Researcher: A phenylalanine near the end of the target's last helix stands out, with several binder side chains gathered around it. The target is a DUF538 domain-containing protein from Petrosaviidae, and the binder is an 89-residue minibinder.

Target sequence: MASQTIESYREGAEIVRGDALCKKKSIELLEELNLPKGLFPLEDIEEFGYNRAVGFVWLVQKKKREHTFKKIKQVVSYAAEVTAFVEKGKLKKVMGVKVRELLLWLTVVEVFIEDATIGKITFKTSTGYPIAFMFLRSTLESKEREMQLRKRKIKEFLN

Starting binder: SEEEERELASIFKEEDRVPLKEYGKLLKGMSSEEKIEVLLEVLEKRKDKEFAKRLAKAHMIIYKRALGDNFPPEVRKVYDKLKEVAERQ

Modeller: That is the target's Phe157. The binder also meets its Leu102 to Leu104 stretch and the loop around Thr127. Every structure and binding outcome here is computed, not measured.

Researcher: In the binder, do asparagine in place of Tyr23, tryptophan in place of Ser31 and isoleucine in place of Tyr63 strengthen or weaken the complex?

Modeller: They weaken it in the prediction, leaving no reliable pose. Tyr23 lies against the target's Phe157, Ser31 meets its Lys73, and Tyr63 covers its Leu102 and Leu104 while hydrogen-bonding to the Leu102 backbone. Losing both rings is plausibly costly, but no swap is isolated. The starting design remains the current lead.

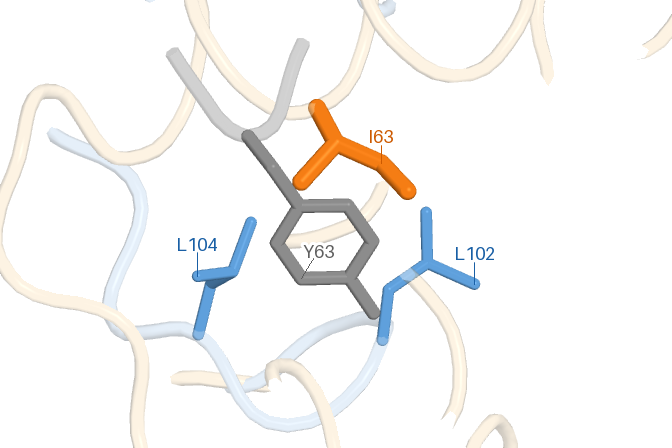
Isoleucine in place of Tyr63 near the target's Leu102 and Leu104, with the old side chain gray, the new one orange and target residues blue. Here and below, any dashes link polar atoms that lie close in one sampled model; only those that persist from model to model count as bonds in the text.

Researcher: Consider threonine in place of Glu4 and aspartate in place of Gly29. Do they raise, lower or preserve binding?

Modeller: They raise predicted binding, and this design becomes the current lead. Position 4 only grazes the target either way. Asp29, in a binder loop, rests on the target's Ile72, which glycine hardly reaches. That may help, despite the target's like-charged Glu146 nearby.

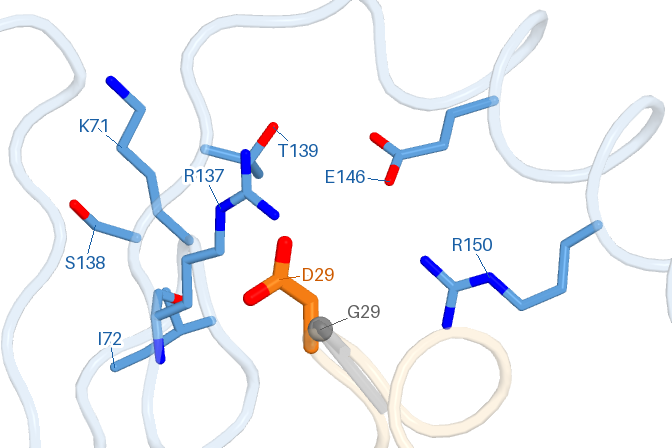
Aspartate in place of Gly29 near the target's Ile72, Glu146 and Arg150.

Researcher: Which direction does binding move with isoleucine in place of Leu8, isoleucine in place of Lys28 and glycine in place of Arg46?

Modeller: Upward, as modelled, so all three carry forward. Position 8 stays marginal. Lys28 gives up a backbone hydrogen bond with the target's Arg150, and Ile28 just brushes its Arg137. Gly46 loses arginine's hold on the target's Phe157. These losses don't explain a gain, though removing positive charge beside a basic surface might.

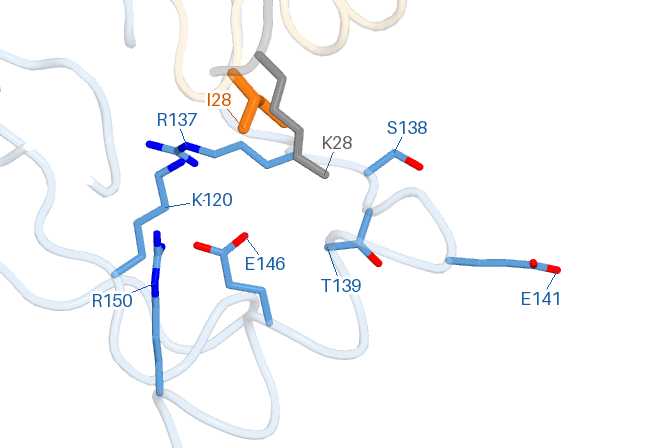
Isoleucine in place of Lys28 near the target's Lys120, Arg137 and Arg150.

Researcher: What's the verdict on arginine in place of both Leu55 and Ala58?

Modeller: Very unfavourable, with much weaker predicted binding. Position 55 makes no lasting target contact either way. Ala58 sits against the target's Phe133, whereas Arg58 meets Tyr129 instead. Two long, charged side chains probably fit poorly in the binder's fourth helix, by this aromatic patch.

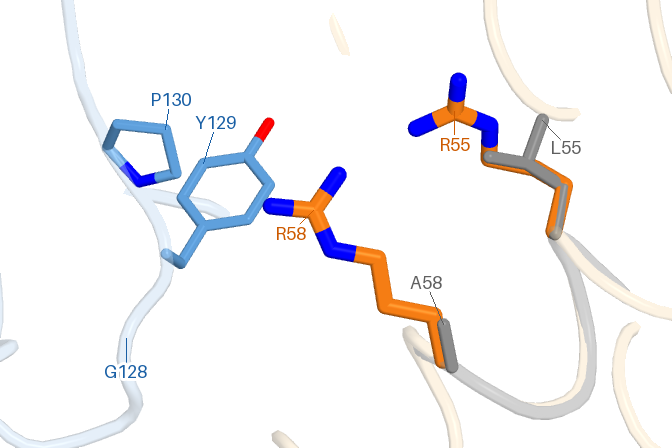
Arginine in place of Leu55 and Ala58 near the target's Gly128, Tyr129 and Pro130.

Researcher: Do leucine in place of Ile8, phenylalanine in place of Met30 and aspartate in place of Ser32 strengthen or weaken the complex?

Modeller: They weaken the modelled complex greatly. Leu8 remains peripheral, Phe30 adds contact with the target's Arg150 and Ile154, and Asp32 keeps serine's backbone hydrogen bonds while forming a salt bridge with its Arg100. The added contacts don't account for the fall, and the current lead stays.

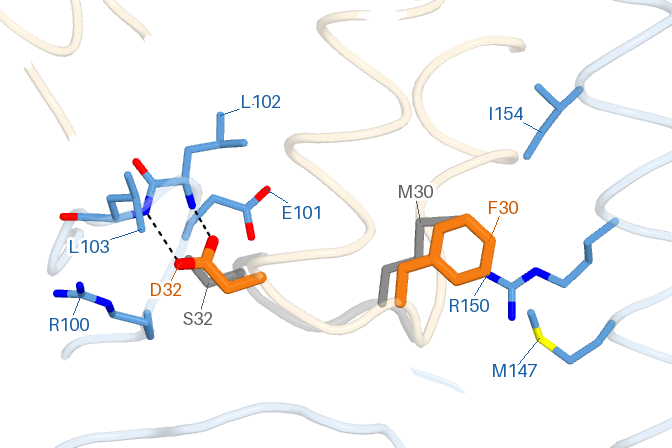
Aspartate in place of Ser32 and phenylalanine in place of Met30 near the target's Arg100, Leu102, Arg150 and Ile154.

Researcher: Consider tyrosine in place of Glu5. What happens to binding?

Modeller: The prediction lowers it. Both side chains, on the first helix, touch the target's Gly128, but only glutamate forms a salt bridge with its Lys124. This lone swap suggests that the charge pair matters more than a ring's extra surface.

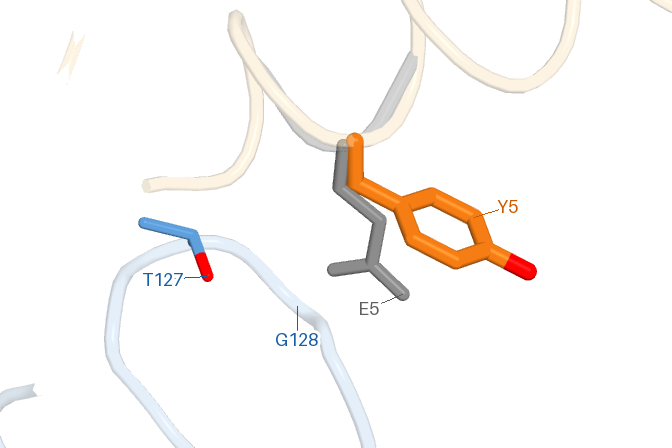
Tyrosine in place of Glu5 near the target's Thr127 and Gly128.

Researcher: Which way does binding move with glutamine in place of His59?

Modeller: Downward, by prediction. Histidine lies against the target's Leu102 and Phe133, while glutamine only skims Leu102. The binder's Ile62 and Tyr63 also lose their packing against that leucine, so the flat ring may support the whole cluster.

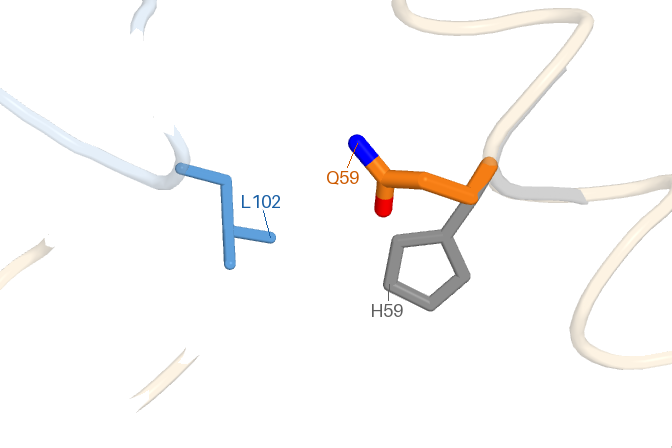
Glutamine in place of His59 beside the target's Leu102.

Researcher: What's the verdict on phenylalanine in place of Met30, aspartate in place of Glu33 and threonine in place of Glu34?

Modeller: Unfavourable, with weaker computed binding and a shifted pose. Phe30 trades a backbone hydrogen bond with the target's Gln74 for contact with its last helix. Asp33 loses a faint touch on the target's Leu103, and Thr34 leaves the Lys73 salt bridge to hydrogen-bond with Glu146. The new contacts apparently fail to replace the old anchors.

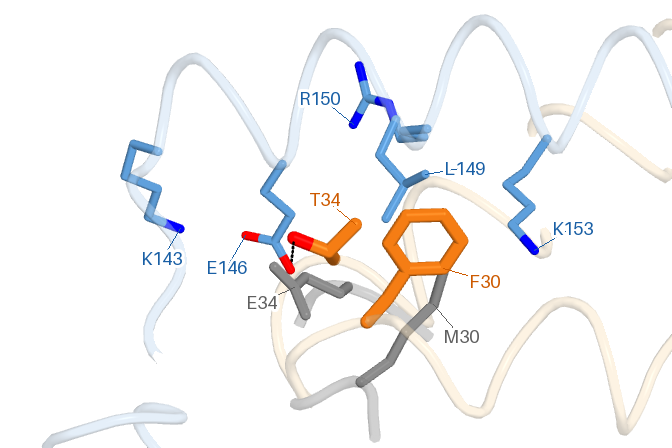
Phenylalanine in place of Met30 and threonine in place of Glu34 near the target's Glu146, Arg150 and Lys153.

Researcher: Do phenylalanine in place of Leu20 and glutamine in place of Ser31 strengthen or weaken the complex?

Modeller: They are predicted to weaken it sharply. Gln31 meets the target's Lys73 more fully than serine does, but Phe20 loses leucine's contact with its Phe133. A rigid ring may not fit there, though either swap could be responsible.

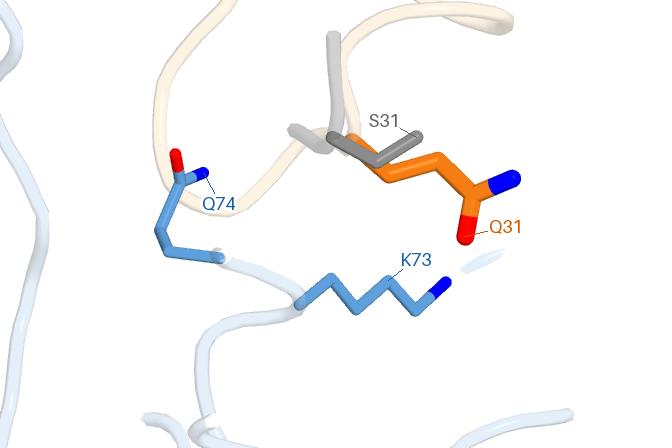
Glutamine in place of Ser31 near the target's Lys73 and Gln74.

Researcher: Consider asparagine in place of His59 and glutamine in place of Glu74. How does binding fare?

Modeller: It falls steeply in the prediction, with no dependable pose. In the current lead, Glu74 touches the target's Leu103, and His59 its Leu102 and Phe133. The result fits a need for the ring at 59, without clearing the other swap.

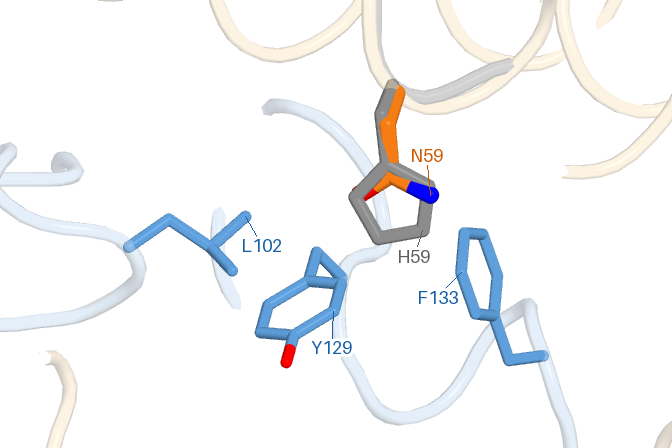
Asparagine in place of His59 near the target's Leu102, Tyr129 and Phe133.

Researcher: Which direction does binding move with glutamate in place of Thr4?

Modeller: Upward, as computed, making this the current lead. Threonine rests on the target's Thr127, while the restored glutamate merely brushes Ser126. However, the binder's Ile8 and Phe12 now reach the target's Ile131, so the benefit may come indirectly, through better hydrophobic packing.

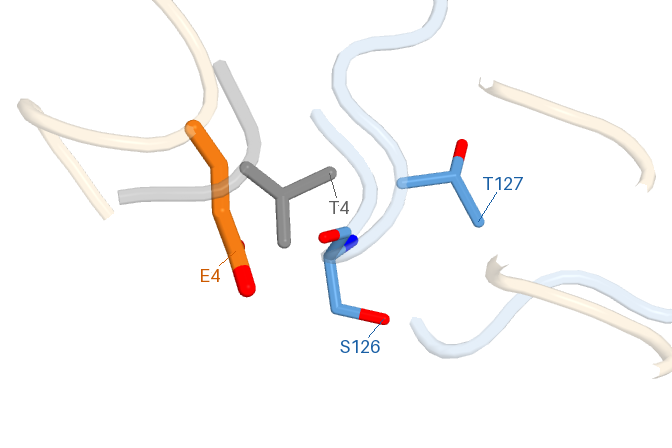
Glutamate in place of Thr4 near the target's Ser126 and Thr127.

Researcher: What's the verdict on leucine in place of Ile8, alanine in place of Lys25 and glycine in place of Asp29?

Modeller: Strongly unfavourable for predicted binding. Leu8 loses the target's Ile131, and Ala25 a faint contact with its Phe135. Gly29 gives up both the packing against the target's Ile72 and a salt bridge that aspartate now makes with Lys120. That fits a useful role for Asp29, without isolating it.

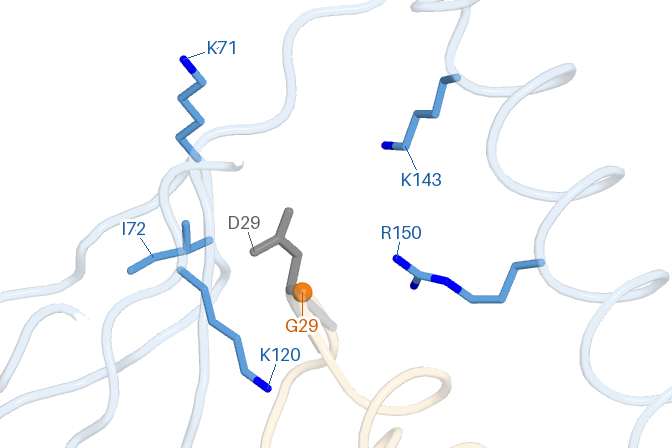
Glycine in place of Asp29 near the target's Ile72, Lys120 and Arg150.

Researcher: Do alanine in place of Pro19 and arginine in place of Gly46 strengthen or weaken the complex?

Modeller: They weaken it, as modelled. Position 19 grazes the target's Phe157 either way. Glycine hardly reaches the target, whereas Arg46 hydrogen-bonds to the Phe157 backbone and lies against Phe157 and Leu158. The contacts leave the decline unexplained.

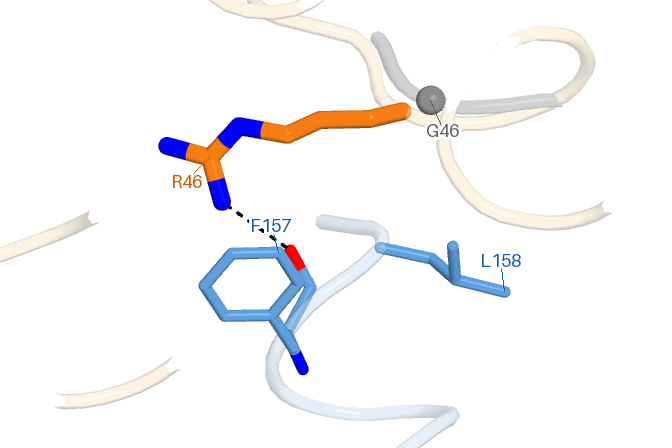
Arginine in place of Gly46 near the target's Phe157 and Leu158.

Researcher: Consider those same two swaps plus methionine in place of Leu82. Do they raise, lower or preserve binding?

Modeller: They lower predicted binding relative to the current lead. Ala19 stays marginal, Arg46 again holds the target's Phe157, and position 82 has no stable target contact. Elsewhere, the binder's Arg17 loses the target's Phe133 and Leu20 loses its Ile131, which may contribute.

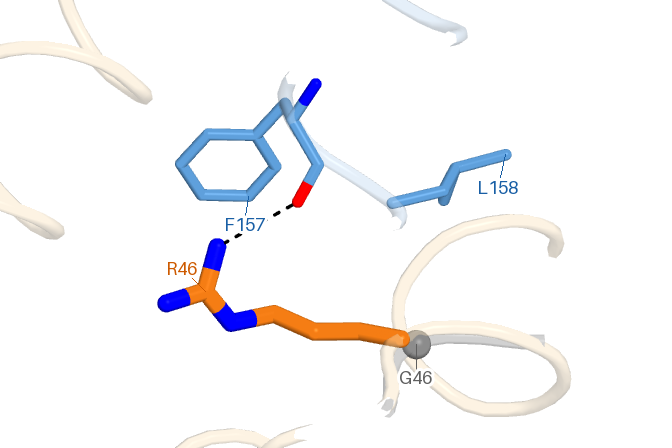
Arginine in place of Gly46 beside the target's Phe157 and Leu158.

Researcher: Which way does binding move with histidine in place of Arg17, lysine in place of Leu27 and alanine in place of Ile62?

Modeller: Far downward, by prediction, with no trustworthy pose. In the current lead, Arg17 meets the target's Phe133, Leu27 skims its Tyr129 and Met134, and Ile62 spans its Thr127 to Ile131 stretch. Alanine could leave a cavity there, but all three swaps are suspects.

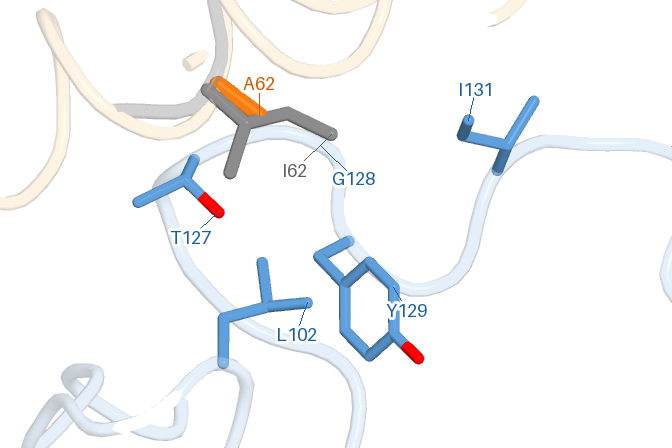
Alanine in place of Ile62 near the target's Thr127, Tyr129 and Ile131.

Researcher: What's the verdict on just arginine in place of Gly46 and methionine in place of Leu82?

Modeller: Very unfavourable, with much weaker computed binding. Arg46 regains the target's Phe157 and Met82 stays out of contact, while the binder's Ile8 and Phe12 lose the target's Ile131. Each design restoring Arg46 does worse, so glycine may suit this loop, though it is never changed alone.

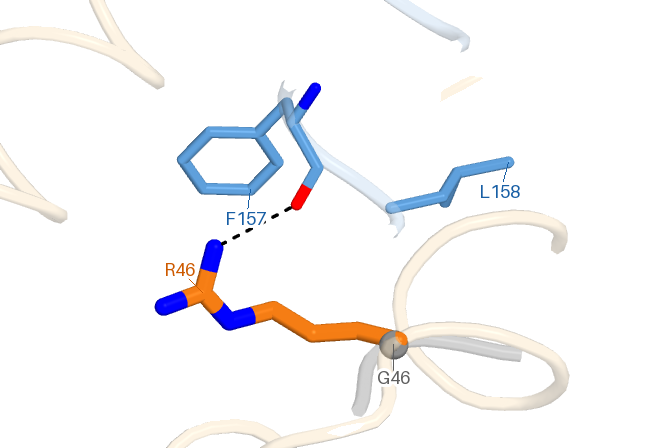
Arginine in place of Gly46, shown with the target's Phe157 and Leu158.

Researcher: Do methionine in place of Leu20, glycine in place of Glu34 and valine in place of Leu55 strengthen or weaken the complex?

Modeller: They weaken the predicted complex severely, and its pose is uncertain. Leu20 covers the target's Ile131 and Phe133, Glu34 pairs with its Lys73, and Leu55 brushes Ile131. Glycine removes a charge and can loosen a helix, but the blame can't be divided.

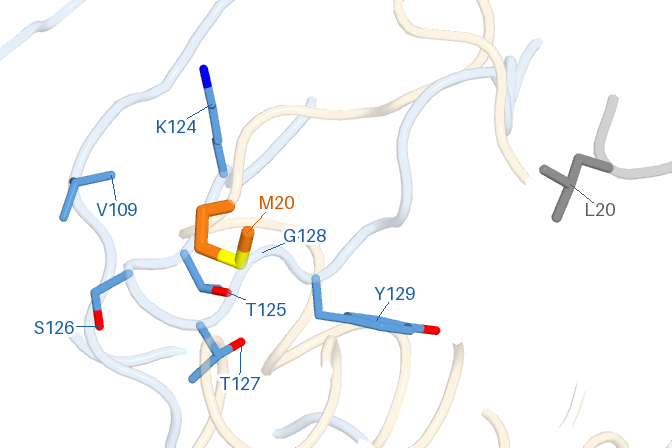
Methionine in place of Leu20 near the target's Lys124 to Tyr129 stretch.

Researcher: Consider leucine in place of Ile8 and alanine in place of Pro19. Do they raise, lower or preserve binding?

Modeller: They roughly preserve predicted binding, and the current lead stays. Leu8 keeps the target's Gly128 but loses Ile131, while Ala19 sits closer against its Phe157. Either both swaps are mild or they offset each other.

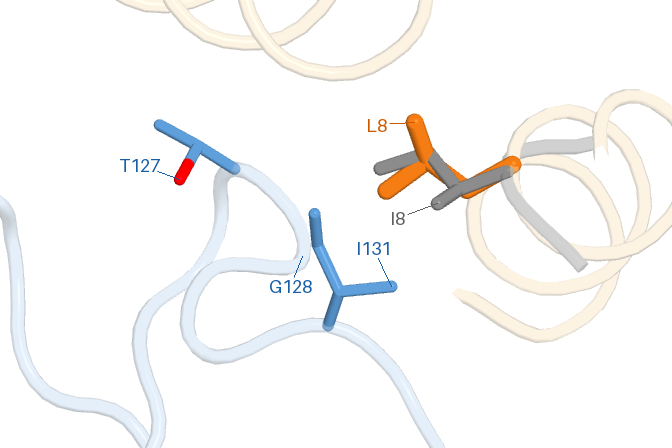
Leucine in place of Ile8 near the target's Thr127, Gly128 and Ile131.

Researcher: Which design is best overall?

Modeller: The one that restores Glu4 and keeps Ile8, Ile28, Asp29 and Gly46. It is predicted to bind far better than the start, with a confidently modelled interface.

Final binder: SEEEEREIASIFKEEDRVPLKEYGKLLIDMSSEEKIEVLLEVLEKGKDKEFAKRLAKAHMIIYKRALGDNFPPEVRKVYDKLKEVAERQ

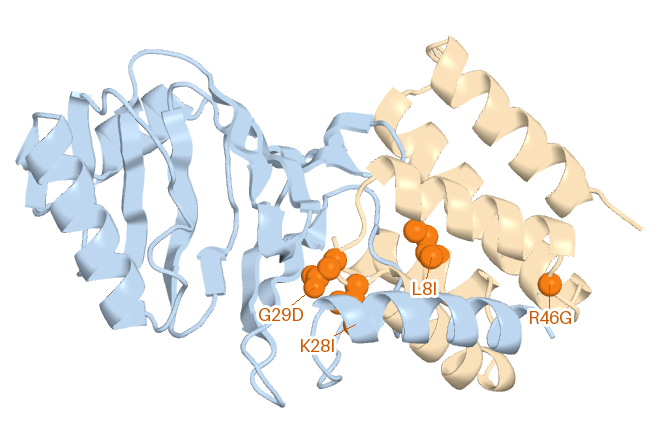
The whole final complex, with the target pale blue, the binder pale orange and side chains that differ from the start as orange spheres.

Researcher: What does this target want from a binder?

Modeller: The predictions favour covering three hydrophobic patches. The binder's Tyr23, Leu26 and Val42 surround the target's Phe157. Its Ile36, Tyr63 and the ring of His59 meet the Leu102 to Leu104 stretch, where the small Ser32 hydrogen-bonds to the backbone. Its aliphatic Ile8, Leu20 and Ile62, with Phe12, gather on the target's Ile131.

They also favour acidic side chains at binder positions 5, 29 and 34, facing the target's Lys124, Lys120 and Lys73, along with Glu4, Ile28 and Gly46. They argue against losing the acid at 5 or the ring at 59 and, less certainly because the swaps come in groups, against phenylalanine at 20 or 30 and arginine at 46, 55 or 58. Extra contacts alone don't ensure better predicted binding.